How can a binder hold a surface where greasy side chains lie among charged ones? Nonpolar groups gain from burial, whereas charges give up their water only at a cost. The target posing this problem is a bacterial 3-hydroxyacyl-ACP dehydratase, and the binder is a nanobody. All structures and binding outcomes here are computer predictions, not measurements.

Target sequence: MRLTNGLFIIESIQDTEGGFEAVLRTNPEHPIYKAHFPGSPITPGVCIIQAAGELLEKILNRKLYLKTVKNVKFLSVIIPEEGKKIRYSFSNIAEDENGVKTQVVVSDDSTVYAKISLIFSNERL

Starting nanobody: QVQLQESGGGLVQAGGSLRLSCAASGSLSGFARWTWYRQAPGKQREWVATMSSSGSTKYASSVEGRFTLSRDNAKNTVYLQMNSLKPEDTAVYYCNLFLNIEHYWGQGTQVTVSS

Predicted structure:
């Protein structure tokens, strides 16, 4: 399990129209939460973005380098909890031999946590 | 445990056609994404074509219009129809299946296009 060094664990992936959706389990035991923040664990926004890139790398079997973060909105904090699941919904995926761009919504059944547009390159910048 | 077997490679003259097959020998329940890659000697592995779990296809610009990806779900097999072959299509072609959360690879099949 490689999403942000064990911050999230991939449970399942399924097709959606125009993309795919991954269900992830949060990890309240991740060491980052001791620092971010003591007594009040909150998932860092940069980790939310990094996990999206790692998901794409795994599913597409390509090394990807983040080129652009567009229109990022963090709408609610992700508080890790035992058994808690979140969804990464990827849509409008445009992939070719040079890179990938996509829109990502991070949510669960009741909450939208983030909406992000991402552009990746296959080559290091 | 899924095992992939590629077939259909060989030697063909420029302008010719080949059809590659990739058959899975296991249960294919869930999210399944099929991808063809190729690697020519001395070059990096190159993405060729992808079929999403829903059956949508995408192609590298170098092969679009010449290659067609299709599948037969009853046989757990995908096909890469390669038309109008060029010497630069010469490579080992690899099939990849991403099933649920794991990647499975074939051993590769050689395609050689002579001028």

Numbering is sequential along each chain, with no antibody scheme. The site spans target strand residues I10 to D15, F20 and I93 to D96, helix residues K58 to L60, and nearby loops. Substitutions are always in the binder, and each design is built on and compared with the baseline, the best design so far.

Problem. Suppose F98Y is introduced into CDR3. What happens to predicted binding?

Solution. It likely weakens. Binder F98 packs against target I13, K58 and I59, while tyrosine yields no reliable pose. Its hydroxyl may be costly to bury there.

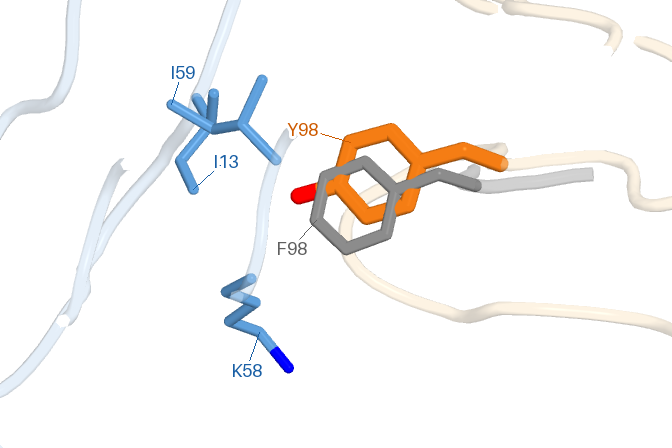
F98Y beside target I13, K58 and I59, with the old side chain gray, the new one orange and target residues blue. Only one of the repeated predictions is pictured each time, with dashes for its possible hydrogen bonds; the text follows the consensus of the predictions, so the two can differ.

Problem. In the model, does F31W in CDR1 tighten or loosen the complex?

Solution. It loosens it. Binder F31 nestles among target I13, Q14, D15, F20 and I59. Tryptophan leaves the placement uncertain, perhaps because its larger ring does not fit.

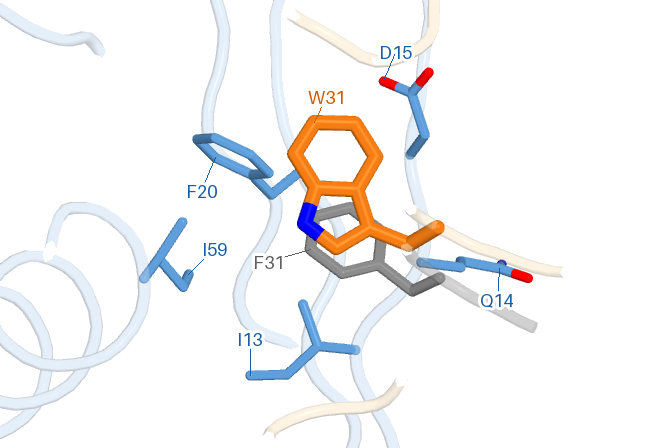
F31W with target I13, Q14, D15, F20 and I59.

Problem. Should S53Y in CDR2 bind worse than the baseline?

Solution. Yes, it is predicted to. Binder S53 hydrogen-bonds to target D15 through both backbone and side chain. Tyrosine gives no trustworthy pose, plausibly because its hydroxyl sits too far out to replace serine's.

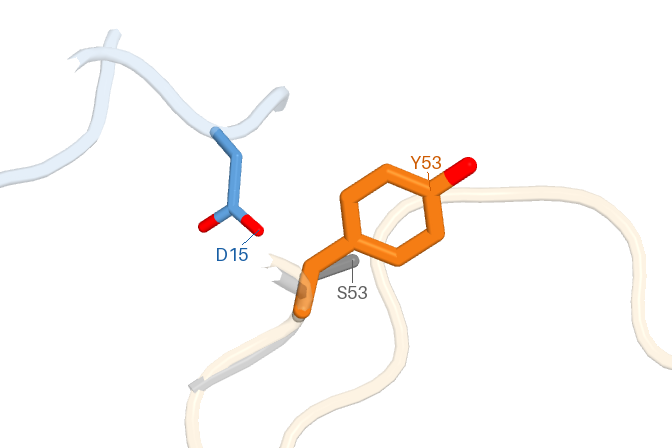
S53Y laid onto the earlier design's pose, near target D15.

Problem. Is F98L expected to bind more weakly or more strongly?

Solution. Probably neither, so the baseline stays. Leucine keeps the packing on target I59 but not on I13 or K58, and binder S53 loses a hydrogen bond to target D15. The tie despite these losses suggests that an aromatic ring is not essential.

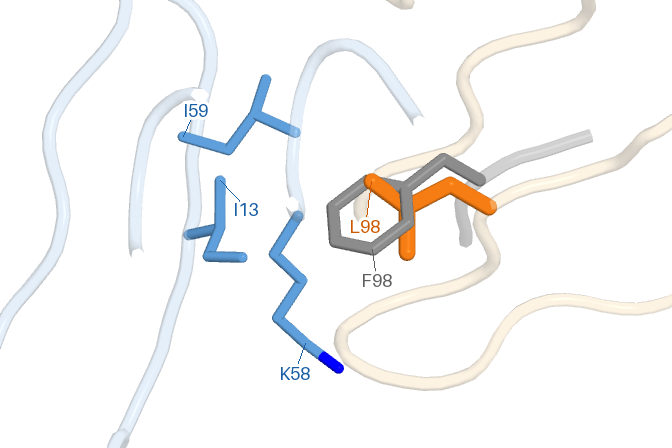
F98L with target I13, K58 and I59.

Problem. Is the nanobody a worse binder after F98H?

Solution. Yes, the prediction is worse. Phenylalanine's packing around target I13 and I59 gives way to an uncertain pose. As with tyrosine, polarity seems unwelcome here.

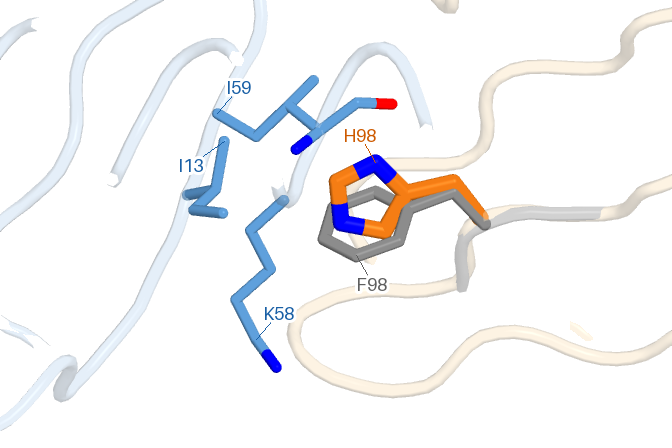
F98H laid onto the earlier design's pose, with target I13, K58 and I59.

Problem. Suppose CDR3 carries H103N. How does predicted binding respond?

Solution. It probably weakens. Binder H103 hydrogen-bonds to the backbone of target K58 and rests against N61. Asparagine, which finds no dependable pose, can also hydrogen-bond but may lack the ring's reach and packing surface.

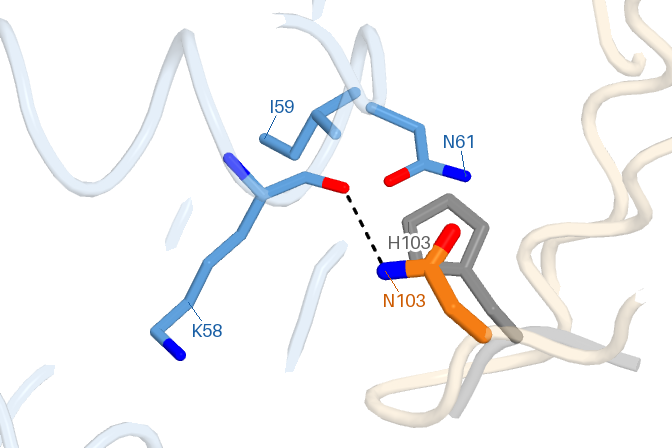
H103N with target K58, I59 and N61.

Problem. Does I101G in CDR3 tighten or loosen the modelled complex?

Solution. It loosens it. Binder I101 only grazes target I10, I13 and K58, yet with glycine the model cannot place the binder confidently. Lost nonpolar surface or a floppier loop could be responsible.

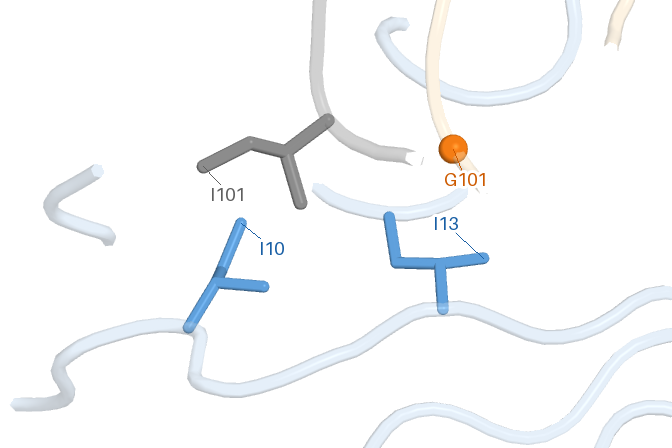
I101G with target I10 and I13.

Problem. Should S54D in CDR2 bind worse than the baseline?

Solution. No, it is expected to bind better and becomes the baseline. The backbone of binder S54 hydrogen-bonds to target D15, whereas aspartate only brushes that residue. The contacts do not explain the gain, especially as like charges ordinarily repel.

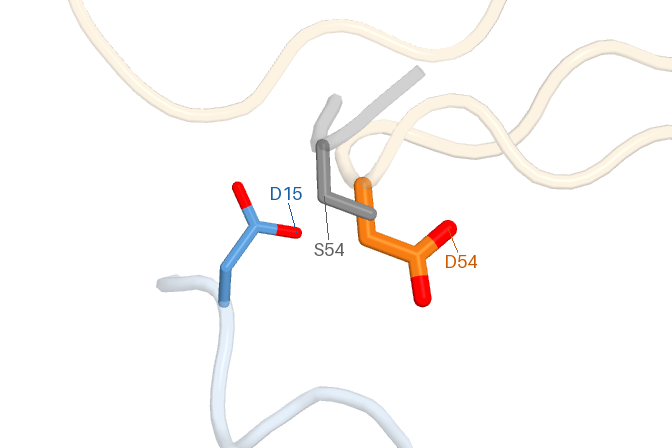
S54D near target D15.

Problem. Would F31L bind more weakly or more strongly?

Solution. Far more weakly, the model predicts. Leucine gives no credible pose in place of the ring's packing around target I13, F20 and I59. With both a larger and a smaller side chain faring poorly, this spot appears to select for shape.

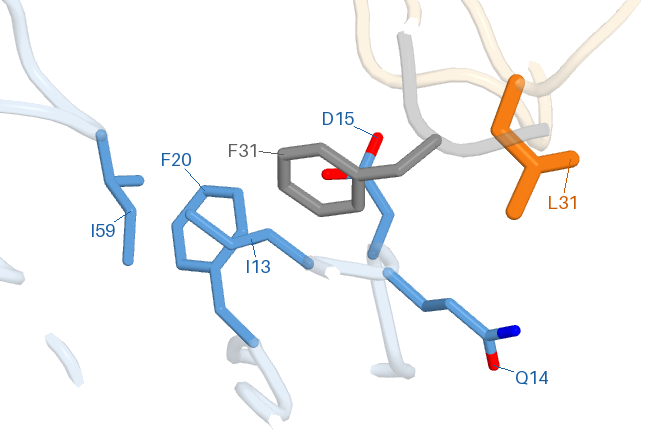
F31L with target I13, Q14, D15, F20 and I59.

Problem. With D54 now present, does S53Y make a worse binder?

Solution. Yes, far worse in the prediction. Serine still hydrogen-bonds to target D15 in this baseline, and tyrosine again leaves the pose unresolved. The new neighbour evidently does not make the ring acceptable.

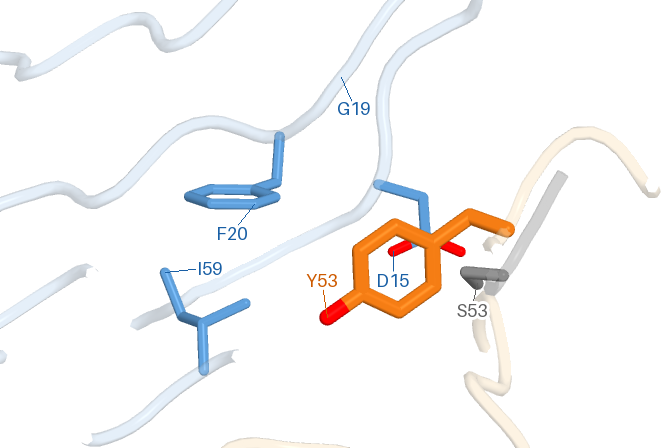
S53Y with target D15, G19, F20 and I59.

Problem. Suppose F98M is introduced. What becomes of predicted binding?

Solution. It falls sharply. Binder F98 now packs on target I13 and I59, while methionine gives no convincing pose. Being nonpolar is apparently not enough, and a ring or branched side chain may fill this space better than a flexible, unbranched one.

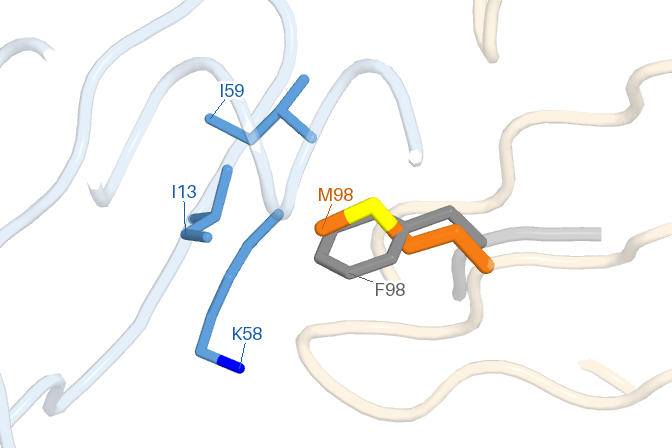
F98M with target I13, K58 and I59.

Problem. In the model, does K58F in the binder's CDR2 tighten or loosen the complex?

Solution. It tightens it, and F58 is carried forward. In the baseline, lysine packs against target E95 without a salt bridge. Phenylalanine covers I93, A94 and E95, suggesting that this strand rewards broad nonpolar contact more than an opposite charge.

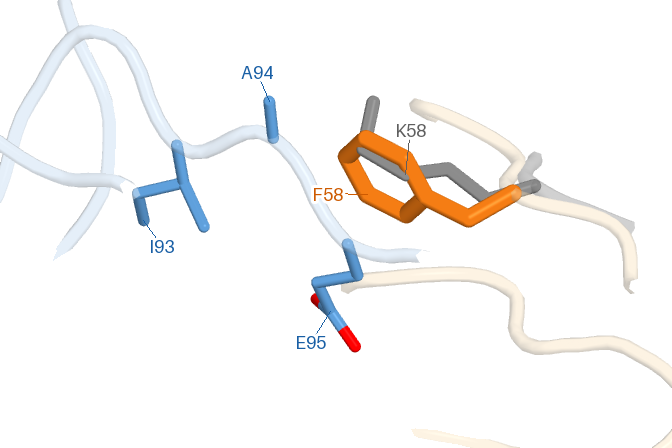
Binder K58F with target I93, A94 and E95.

Problem. Should F58S bind worse than the baseline?

Solution. Yes, worse is the prediction. Serine gives up target I93 and A94 and scarcely reaches E95, consistent with the ring's coverage being what helps.

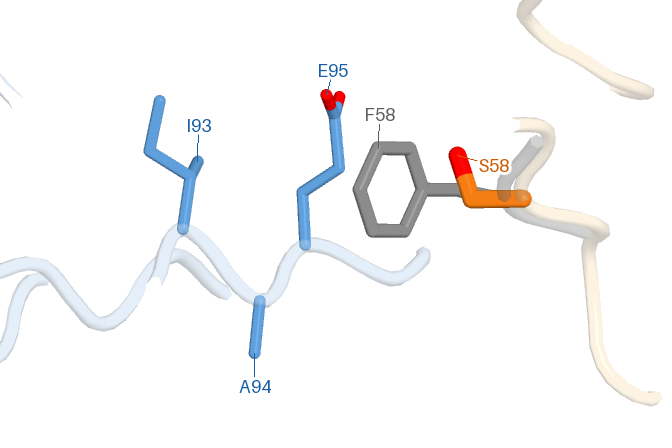
F58S with target I93, A94 and E95.

Problem. Would I101L bind more weakly or more strongly?

Solution. More strongly, by prediction, so it joins the baseline. Isoleucine packs on target I13, while leucine also engages I10. The two are the same size, so branching farther from the backbone probably improves the fit.

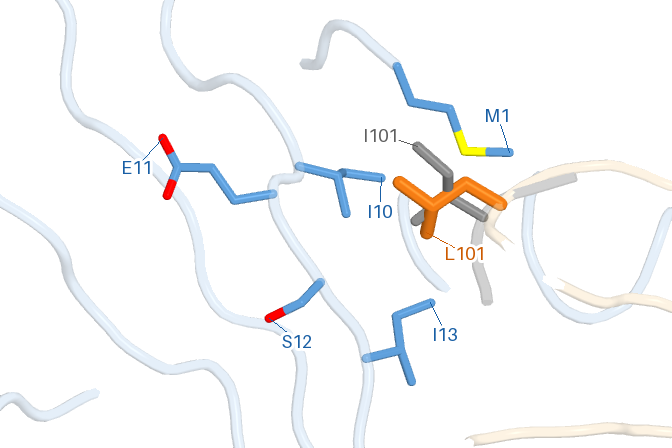
I101L with target M1, I10, E11, S12 and I13.

Problem. Is the nanobody a worse binder after S52H+S53K+H103L?

Solution. Yes, predicted binding is much worse, with no reliable pose. In the baseline, binder S52 skims target E95, S53 hydrogen-bonds to target D15, and H103 bonds to the target K58 backbone. Leucine's side chain cannot make that last bond, but no single substitution can be blamed.

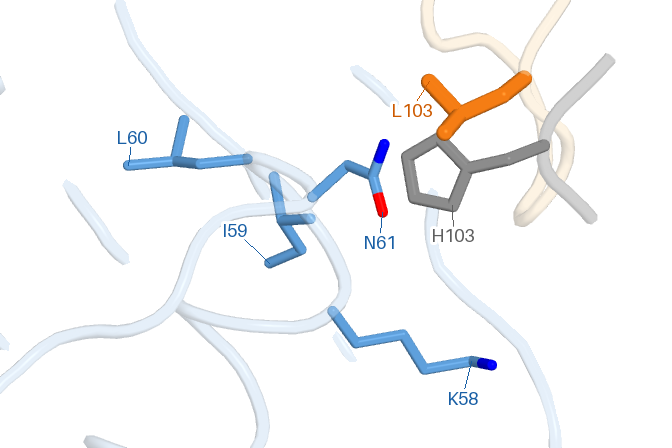
H103L with target K58, I59, L60 and N61.

Problem. Suppose E102D is introduced into CDR3. What happens to predicted binding?

Solution. Probably little changes, and the baseline keeps E102. Neither acid makes a lasting contact with the target, and the charge is conserved.

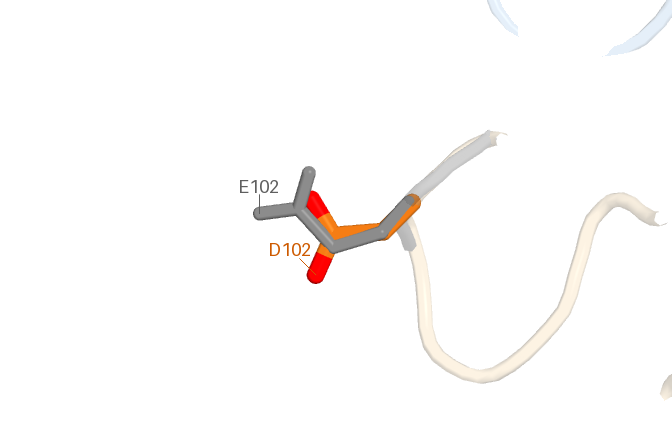
E102D, with no target residue close enough to draw.

Problem. Does Y59W+L99A+N100D tighten or loosen the modelled complex?

Solution. It tightens it, and all three are kept. In CDR2, binder Y59 lightly touches target E97, and tryptophan extends that faint contact to E95 and D96. CDR3 positions 99 and 100 have no persistent target contact before or after. Such contacts explain little, and the credit cannot be divided.

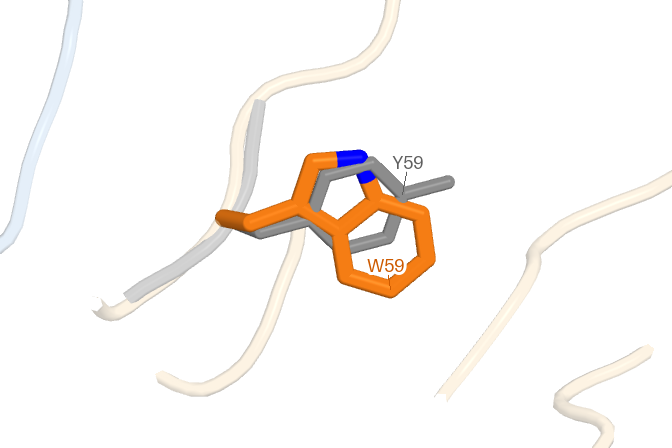
Y59W, with no target residue close enough to draw.

Problem. Should S53L bind worse than the baseline?

Solution. Yes, it is computed to bind far worse, and its pose is uncertain. Leucine has no hydroxyl to offer target D15. Together with tyrosine, this suggests a need for a small hydrogen-bond donor.

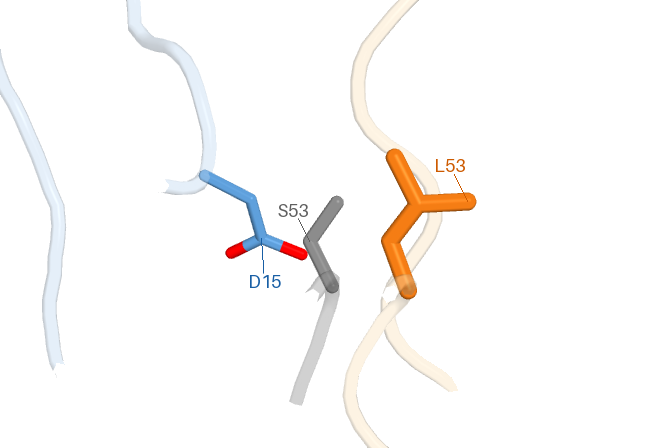
S53L near target D15.

Problem. Would F58K bind more weakly or more strongly?

Solution. Much more weakly, according to the model. Lysine retains the packing on target E95 but loses I93 and A94, again pointing to the value of covering that strand.

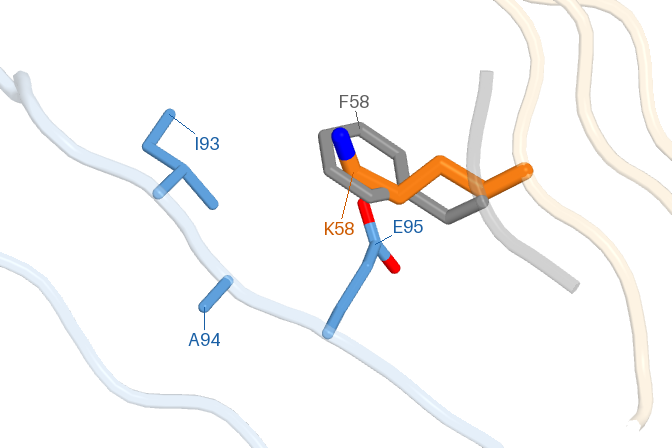
Binder F58K with target I93, A94 and E95.

The best design overall is S54D+K58F+Y59W+L99A+N100D+I101L. It has a confidently modelled interface and is predicted to bind far better than the starting nanobody.

Final nanobody: QVQLQESGGGLVQAGGSLRLSCAASGSLSGFARWTWYRQAPGKQREWVATMSSDGSTFWASSVEGRFTLSRDNAKNTVYLQMNSLKPEDTAVYYCNLFADLEHYWGQGTQVTVSS

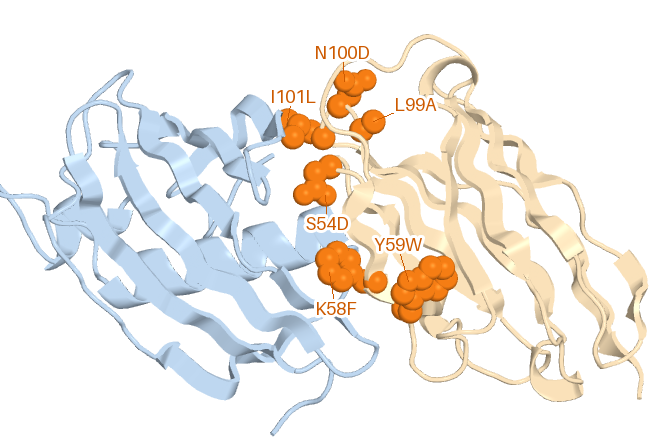
The final complex, with the target pale blue, the binder pale orange and side chains that differ from the start as orange spheres.

The predictions favor well-fitted nonpolar side chains over the target's I10, I13, F20 and I59. That means phenylalanine at binder position 31, leucine at 101, and phenylalanine at 98, where leucine does about as well. They also favor phenylalanine at binder position 58, covering target I93 to E95.

Around this packing, the preferred polar anchors are binder S53 for target D15 and binder H103 for the target K58 backbone. Binder R33 forms a salt bridge with target E95, while in the framework Y37 hydrogen-bonds to target N61, S61 bonds to target E97, and W47 packs on target D96 and E97, though none of these was varied. Aspartate at binder position 54 and the combined changes at 59, 99 and 100 are favored for unclear reasons.

On the binder, the predictions argue against tryptophan or leucine at 31, bulky replacements at 53, serine or lysine at 58, polar rings or methionine at 98, glycine at 101 and asparagine at 103.